Side-chain changes in a minibinder against a CcdB family protein

A protein surface that mixes oily side chains, charged groups and an exposed strand edge poses a chemical problem: a partner must displace water from it while compensating the polar groups it buries. Here that surface belongs to a CcdB family protein from Enterobacterales, and the partner is a 90-residue minibinder. All structures and outcomes are computed, not measured.

Target sequence: MQYVVYRTKGKNPDFPLMVDITSDIIGRINRRLVIPLMPSERLNGSPIPKRLTPVLLLNGAEYVLMTHEAATVPHTALGEEFCNASYCKGVIKSAFNFLTDGID

Starting binder: DDSDGKFSAKFEIPDPKDEKDPPVYEIISEDMSLAMGFEVKKDGSAIVGDQKVKIKKFKEVEKIVKKEIKKAKSLKDAYKAILEAVKKVN

Backbone model:
């Protein structure tokens, strides 16, 4: 579901969480466009623009939206729902638009 | 470099007749680098971070949150300011 954060399936995922940004119009196609999320304590002062990799407060903890790591995954890679991040949709949209539109 | 991560709040109060779009309080930093928020259910219940709260007076909470969030310097400060605002209004 769009803007829902899921736990990543597997024993050693590079990213523990991912947010689905796929429009719900894509019915029987089983692949979802996702952006990975990483706990913020794993990242130190990256030179990447902060608007591209914003920090979101989810379930009481800080996660970095790894917008430059966006990918499509099969829906079976999505684990349990972690939270609904629709309250962050403005920043998520801003980050993805920044990735795709570039800089002047 | 001092944090210029001043926060603003955007409140979307739903049409009572539209159950598909729950009310959300989106709280963002001015540079779009930090975000938090919460959904408010019809009975006034919400989860702010990891805390369950009941919001009885939405407009009063909104007014206080908009004032206090400008003072926050981090997501954790913003989270605490919201919880204190909710406690004061109830």
């Amino acid at each position: 579901m769009q803007y829902v954060v899921y736990r990543t399936k597997g024993k050693n995922p590079d990213f523990p969480l991912m947010v689905d940004i796929t429009s719900d119009i894509i019915g029987r196609i089983n692949r979802r466009l996702v952006i990975p999320l990483m706990p913020s304590e794993r990242l130190n002062g990256s030179p990447i623009p902060k608007r591209l990799t914003p920090v979101l407060l989810l379930n009481g903890a800080e996660y970095v939206l790894m917008t430059h790591e966006a990918a499509t995954v099969p829906h079976t890679a999505l684990g349990e729902e972690f939270c609904n991040a629709s309250y962050c949709k403005g920043v998520i949209k801003s980050a993805f638009n920044f990735l795709t539109d570039g800089i002047d | 470099d001092d944090s210029d991560g001043k926060f603003s709040a955007k409140f979307e109060i739903p049409d009572p007749k539209d159950e598909k779009d729950p009310p959300v309080y989106e709280i963002i930093s001015e540079d779009m680098s930090l975000a938090m928020g919460f959904e408010v259910k019809k009975d006034g219940s919400a989860i702010v971070g990891d805390q369950k709260v009941k919001i009885k007076k939405f407009k009063e909470v909104e007014k206080i949150v908009k004032k206090e969030i400008k003072k926050a310097k981090s997501l954790k400060d913003a989270y605490k300011a919201i919880l204190e605002a909710v406690k004061k209004v109830n």

Each design is built from and compared with the parent, the best design so far. Changes are always to binder residues.

1. With glutamate in place of Phe38, does the design bind the target better or worse than the parent? Prediction: worse. Phe38, on the binder's third strand, only grazes target Tyr87, yet the variant cannot be placed reliably on the target. The ring may matter more than that light contact suggests.

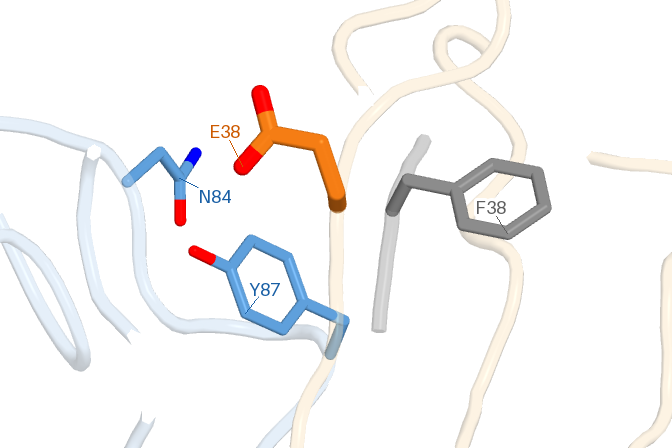
Glutamate (orange) in place of Phe38 (gray), overlaid on the parent's pose, with target Asn84 and Tyr87 in blue. Throughout, dashed lines are the polar contacts of just the one model drawn; some don't hold up in repeat predictions, and the text doesn't count them.

2. Is a design with proline in place of Leu34 and threonine in place of Glu39 worth ordering? Prediction: no, binding drops. Leu34 rests against target Val55 and Glu39 brushes target Tyr87; the variant has no dependable placement. Proline lacks a backbone NH and may distort the third strand, though the two changes are not separated.

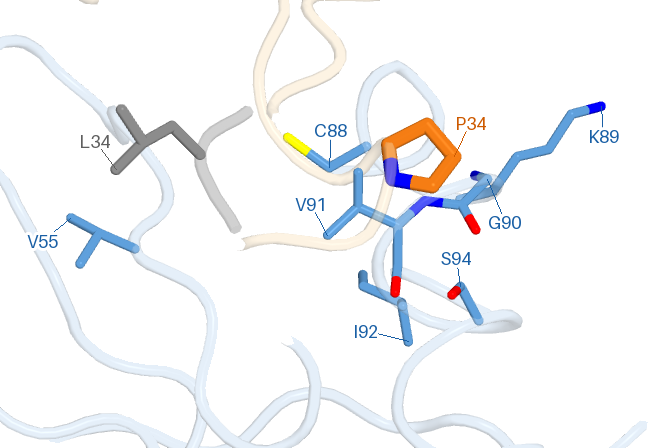
Proline in place of Leu34, overlaid on the parent's pose, with target Val55, Cys88 and Val91.

3. Do asparagine in place of Asp1 and methionine in place of Tyr25 hurt binding? Prediction: no, they help greatly, and this becomes the parent. Position 1 has no lasting target contact before or after, and either side chain at 25, on the second strand, only skims target Tyr87. Binder Glu26 even loses its hydrogen bond to the backbone of target Gly90. The contacts do not explain the gain.

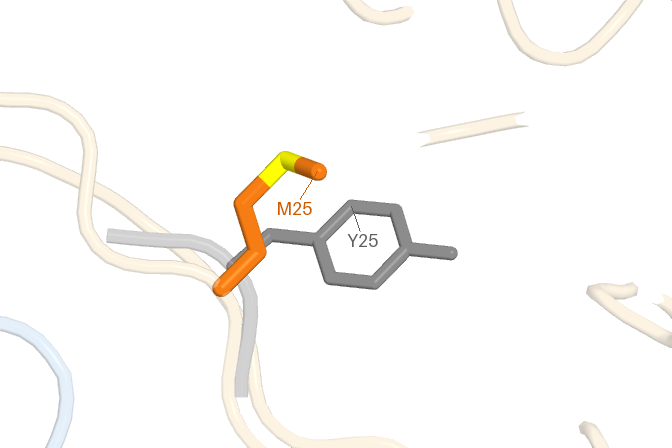
Methionine in place of Tyr25, with no target residue near enough to draw.

4. Tighter or looser with glutamate in place of both Asp31 and Met32? Prediction: much looser. In this binder loop, Asp31 lightly touches target Arg51, while Met32 lies against target Arg51, Val91 and Ser94. No convincing complex emerges afterward. A carboxylate probably covers valine poorly compared with methionine, but either change could contribute.

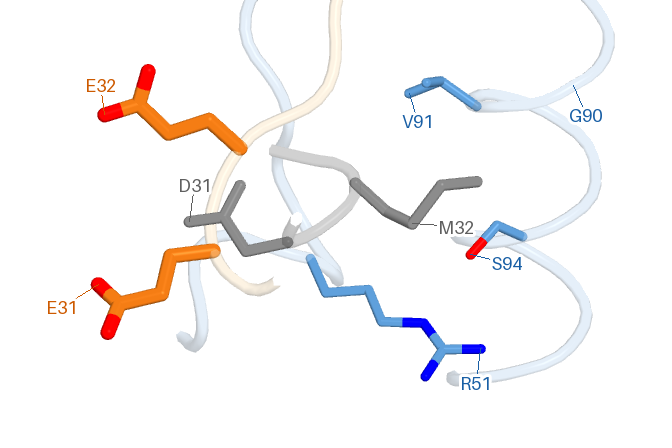
Glutamates in place of Asp31 and Met32, overlaid on the parent's pose, with target Arg51, Val91 and Ser94.

5. Are leucine in place of Glu26 and arginine in place of Phe38 an improvement? Prediction: no, a large regression. Both strand residues meet target Tyr87 in the parent, Glu26 closely and Phe38 faintly. The variant's position is uncertain. Losing the Phe38 ring may again be part of the cost.

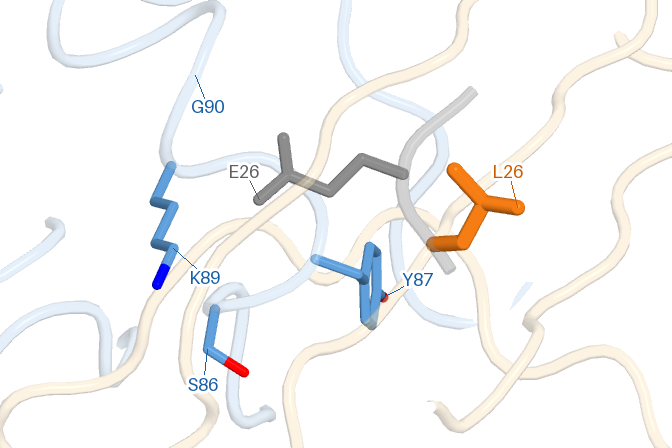
Leucine in place of Glu26, overlaid on the parent's pose, with target Tyr87, Lys89 and Gly90.

6. Which binds more tightly, the parent or a design with lysine in place of Met36 and histidine in place of Gly49? Prediction: the parent, by far. Met36, on the third strand, sits against target Leu57, and Gly49 skirts target Asn59 and Gly60. The new contacts cannot be assigned with confidence. Charge beside leucine, or bulk in the glycine's loop, could be responsible.

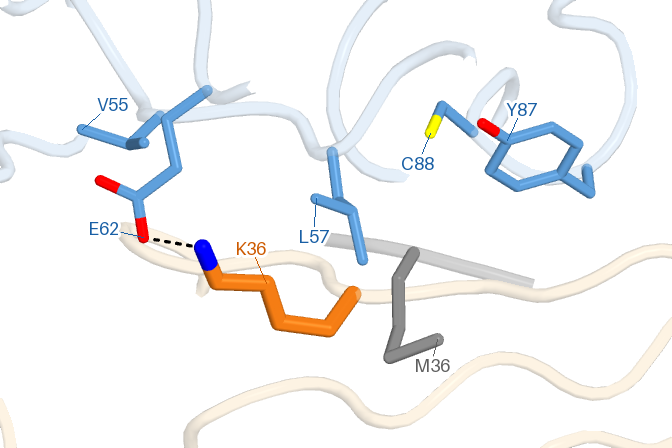
Lysine in place of Met36, with target Val55, Leu57 and Tyr87.

7. Do serine in place of Ile28 and lysine in place of Tyr79 leave the binder with a better or worse hold on the target than the parent has? Prediction: better, so both carry forward. Ile28, on the second strand, presses on target Gly90 and Val91, whereas serine just reaches Val91. Position 79, on the second helix, has no persistent target contact in parent or variant. Binder Met32 now meets target Gly90, and binder Asp50 meets target Gly60, so a small resettling may underlie the gain.

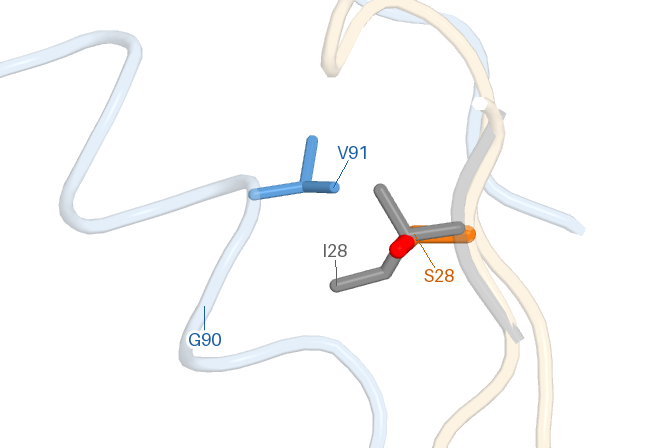
Serine in place of Ile28, with target Gly90 and Val91.

8. Is phenylalanine in place of Met36 worth ordering? Prediction: no, binding drops sharply. Methionine fits against target Leu57, while the variant finds no reliable seat. Both side chains are hydrophobic, so the likely issue is shape: a rigid ring may not fit where a flexible chain does.

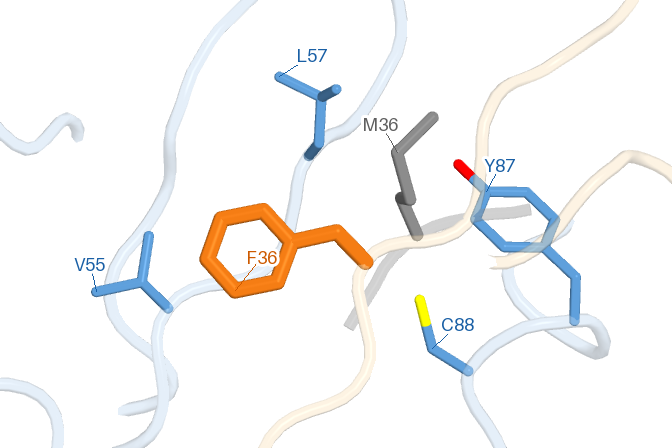
Phenylalanine in place of Met36, with target Val55, Leu57, Tyr87 and Cys88.

9. Does alanine in place of both Ser33 and Phe38 hurt binding? Prediction: yes, severely. Loop residue Ser33 contacts target Pro49 and Lys50 and shares a backbone hydrogen bond with target Val55; Phe38 grazes target Tyr87. The variant's docking is unresolved. Alanine could keep the backbone bond, which suggests that the missing hydroxyl or ring matters.

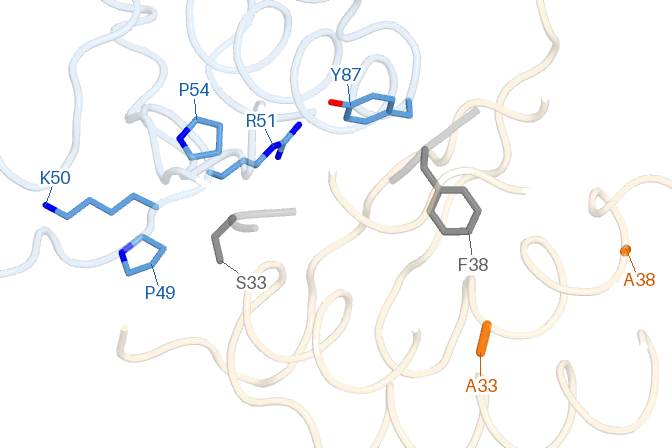
Alanines in place of Ser33 and Phe38, overlaid on the parent's pose, with target Pro49, Lys50 and Tyr87.

10. Tighter or looser with aspartate in place of Asn1 and lysine in place of Leu34? Prediction: far looser. In this parent, Leu34 leans on target Pro49 and Asn1 brushes it. No trustworthy arrangement is found for the variant. Charges may suit that nonpolar ring poorly, though neither change is tested alone.

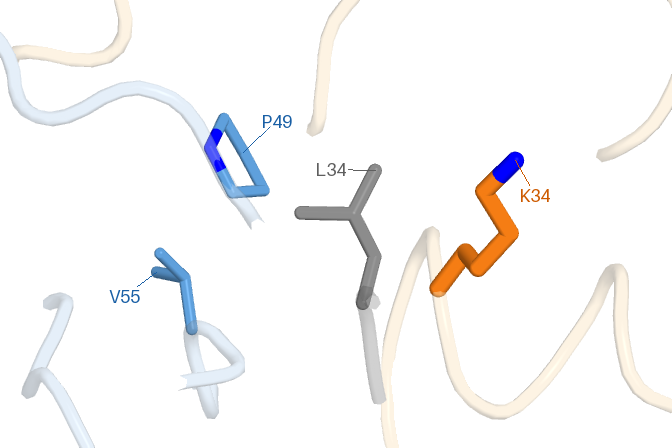
Lysine in place of Leu34, overlaid on the parent's pose, with target Pro49 and Val55.

11. Are glutamate in place of Asp31 and leucine in place of Ala35 an improvement? Prediction: no, a large step back. Asp31 only skims target Arg51, but Ala35 pairs its backbone with target Val55 and Leu57 and tucks against target Cys88 and Val91. The variant cannot be confidently positioned, plausibly because leucine overfills that space and parts the strands.

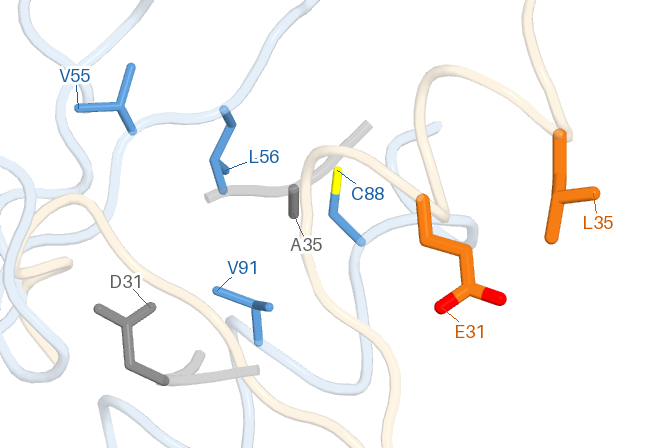
Leucine in place of Ala35 and glutamate in place of Asp31, overlaid on the parent's pose, with target Val55, Cys88 and Val91.

12. Which binds more tightly, the parent or a design with tyrosine in place of Asp31 and asparagine in place of Ser33? Prediction: the parent. Tyr31 makes no stable contact where aspartate grazes target Arg51. Asn33 keeps serine's contacts and adds target Arg51 and Pro54. However, binder Val24 loses target Tyr87, and binder Met32 loses target Gly90 and Val91, which may outweigh the local gain.

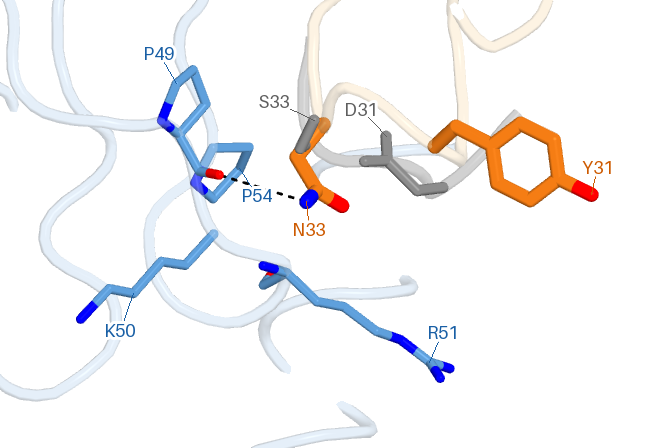
Asparagine in place of Ser33 and tyrosine in place of Asp31, with target Pro49, Lys50, Arg51 and Pro54.

13. Does a design with asparagine in place of Asp31 and methionine in place of Leu75 bind the target better or worse than the parent? Prediction: much worse. Leu75, on the second helix, nestles against target Val55 and Glu62, and Asp31 just reaches target Arg51. The new complex is too uncertain to read. Losing leucine's branched shape or aspartate's charge could each matter.

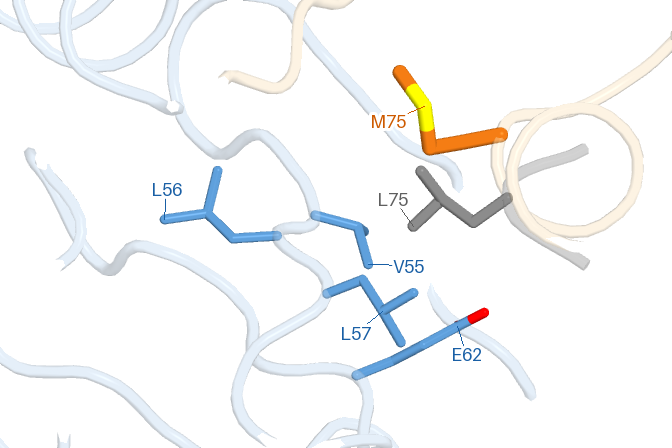
Methionine in place of Leu75, overlaid on the parent's pose, with target Val55, Leu57 and Glu62.

14. Is lysine in place of Asp21 worth ordering? Prediction: yes, binding improves, and this becomes the parent. Aspartate in this loop has no lasting target contact, whereas lysine forms a salt bridge with target Asp24. That charge pairing probably drives the gain. Binder Asn1 also gains a hydrogen bond to target Glu62, and binder Lys20 meets target Met1, while binder Ser33 and Leu34 leave target Pro49.

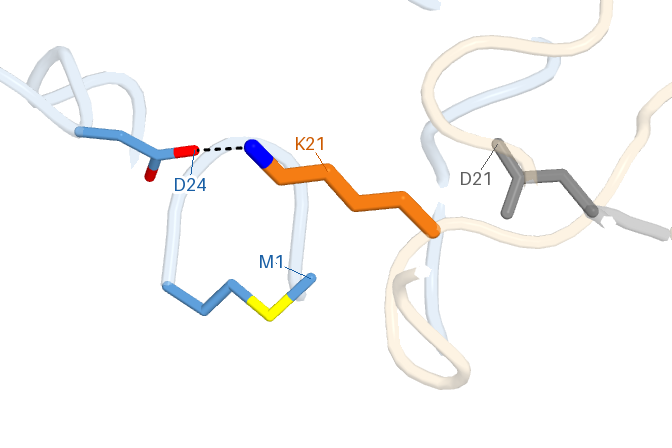
Lysine in place of Asp21, with the parent overlaid on the new pose, beside target Met1 and Asp24.

15. Do phenylalanine in place of Met36 and leucine in place of Phe38 hurt binding? Prediction: yes, badly. Position 36 still contacts target Leu57 and position 38 still brushes target Tyr87, but the parent's links from Lys21 to target Asp24, Asn1 to target Glu62 and Lys20 to target Met1 disappear. Given design 8, Phe36 is a likely contributor, perhaps by shifting how the binder sits.

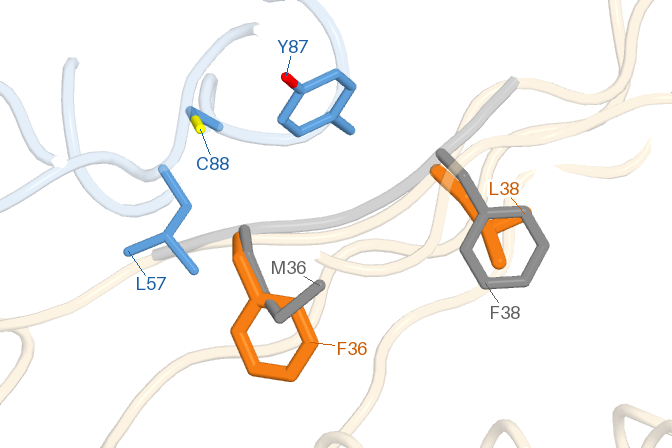
Phenylalanine in place of Met36 and leucine in place of Phe38, with target Leu57, Tyr87 and Cys88.

16. Tighter or looser with valine in place of Gly37 and leucine in place of Gly49? Prediction: much looser. Gly37, on the third strand, lightly touches target Tyr87, and Gly49 shares a backbone hydrogen bond with target Gly60. The variant has no clear binding position. Either site may need glycine's small size or backbone freedom.

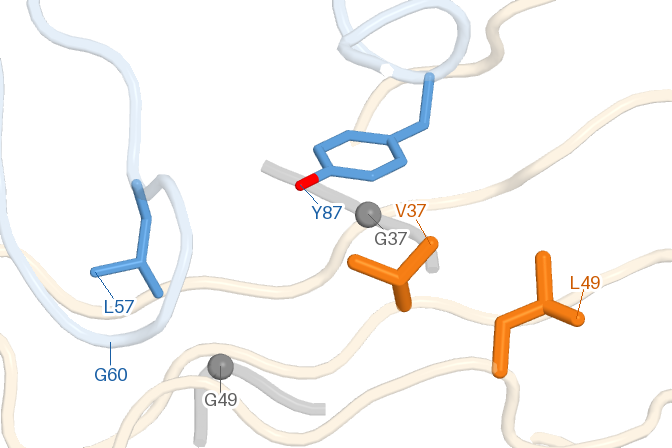
Valine in place of Gly37 and leucine in place of Gly49, overlaid on the parent's pose, with target Leu57, Gly60 and Tyr87.

17. Are glutamate in place of Phe38 and phenylalanine in place of Leu75 an improvement? Prediction: no, a large regression. In the parent, Phe38 skims target Tyr87 and Leu75 fits against target Val55 and Glu62; the variant's contacts are uncertain. Glu38 alone is unfavorable in design 1, and a ring at 75 may add crowding.

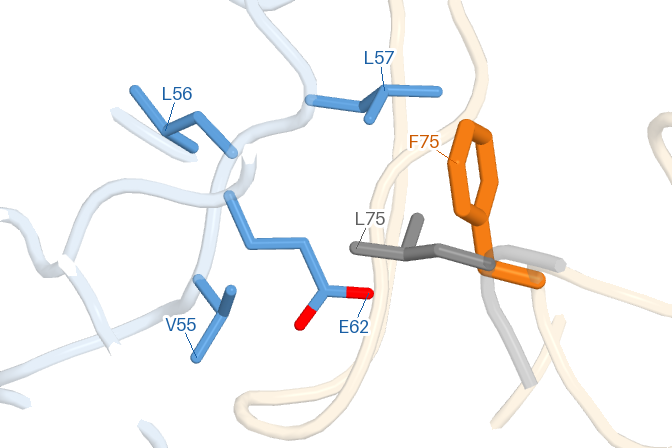
Phenylalanine in place of Leu75, overlaid on the parent's pose, with target Val55, Leu57 and Glu62.

The best overall is design 14, predicted to bind far better than the start, with a confidently modelled interface. It carries asparagine in place of Asp1, lysine in place of Asp21, methionine in place of Tyr25, serine in place of Ile28 and lysine in place of Tyr79.

Final binder: NDSDGKFSAKFEIPDPKDEKKPPVMEISSEDMSLAMGFEVKKDGSAIVGDQKVKIKKFKEVEKIVKKEIKKAKSLKDAKKAILEAVKKVN

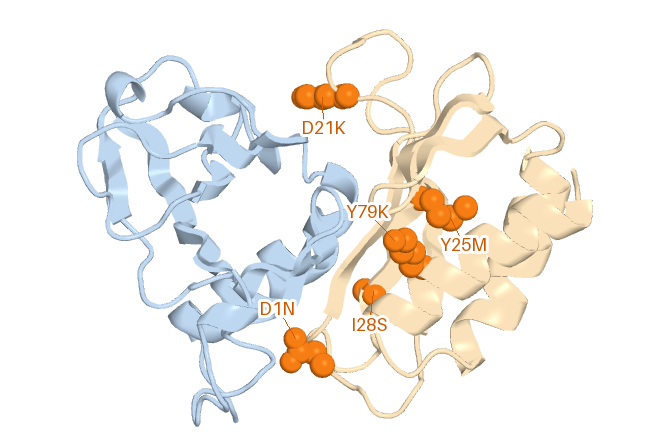
The final complex, with the target pale blue, the binder pale orange and side chains that differ from the start as orange spheres.

The predictions favor a binder that pairs with the target's strand at Val55 and Leu57, through the backbones of binder Ser33 and Ala35. Around that pairing they favor well-fitted nonpolar side chains: small Ala35 against target Cys88 and Val91, flexible Met32 on target Val91, Met36 on target Leu57, and Leu34 and Leu75 on target Val55. Binder Val24 and Glu26 cover target Tyr87, with Phe38 best kept nearby.

At the rim, they favor a positive charge at binder position 21, facing target Asp24, and glycine at 49, beside target Gly60. The clearest things to avoid are phenylalanine at binder position 36 and glutamate at 38. Paired changes also argue, less directly, against charge at 32, 34 or 36, proline at 34, extra bulk at 35, 37 or 49, and replacing Asp31, Ser33 or Leu75.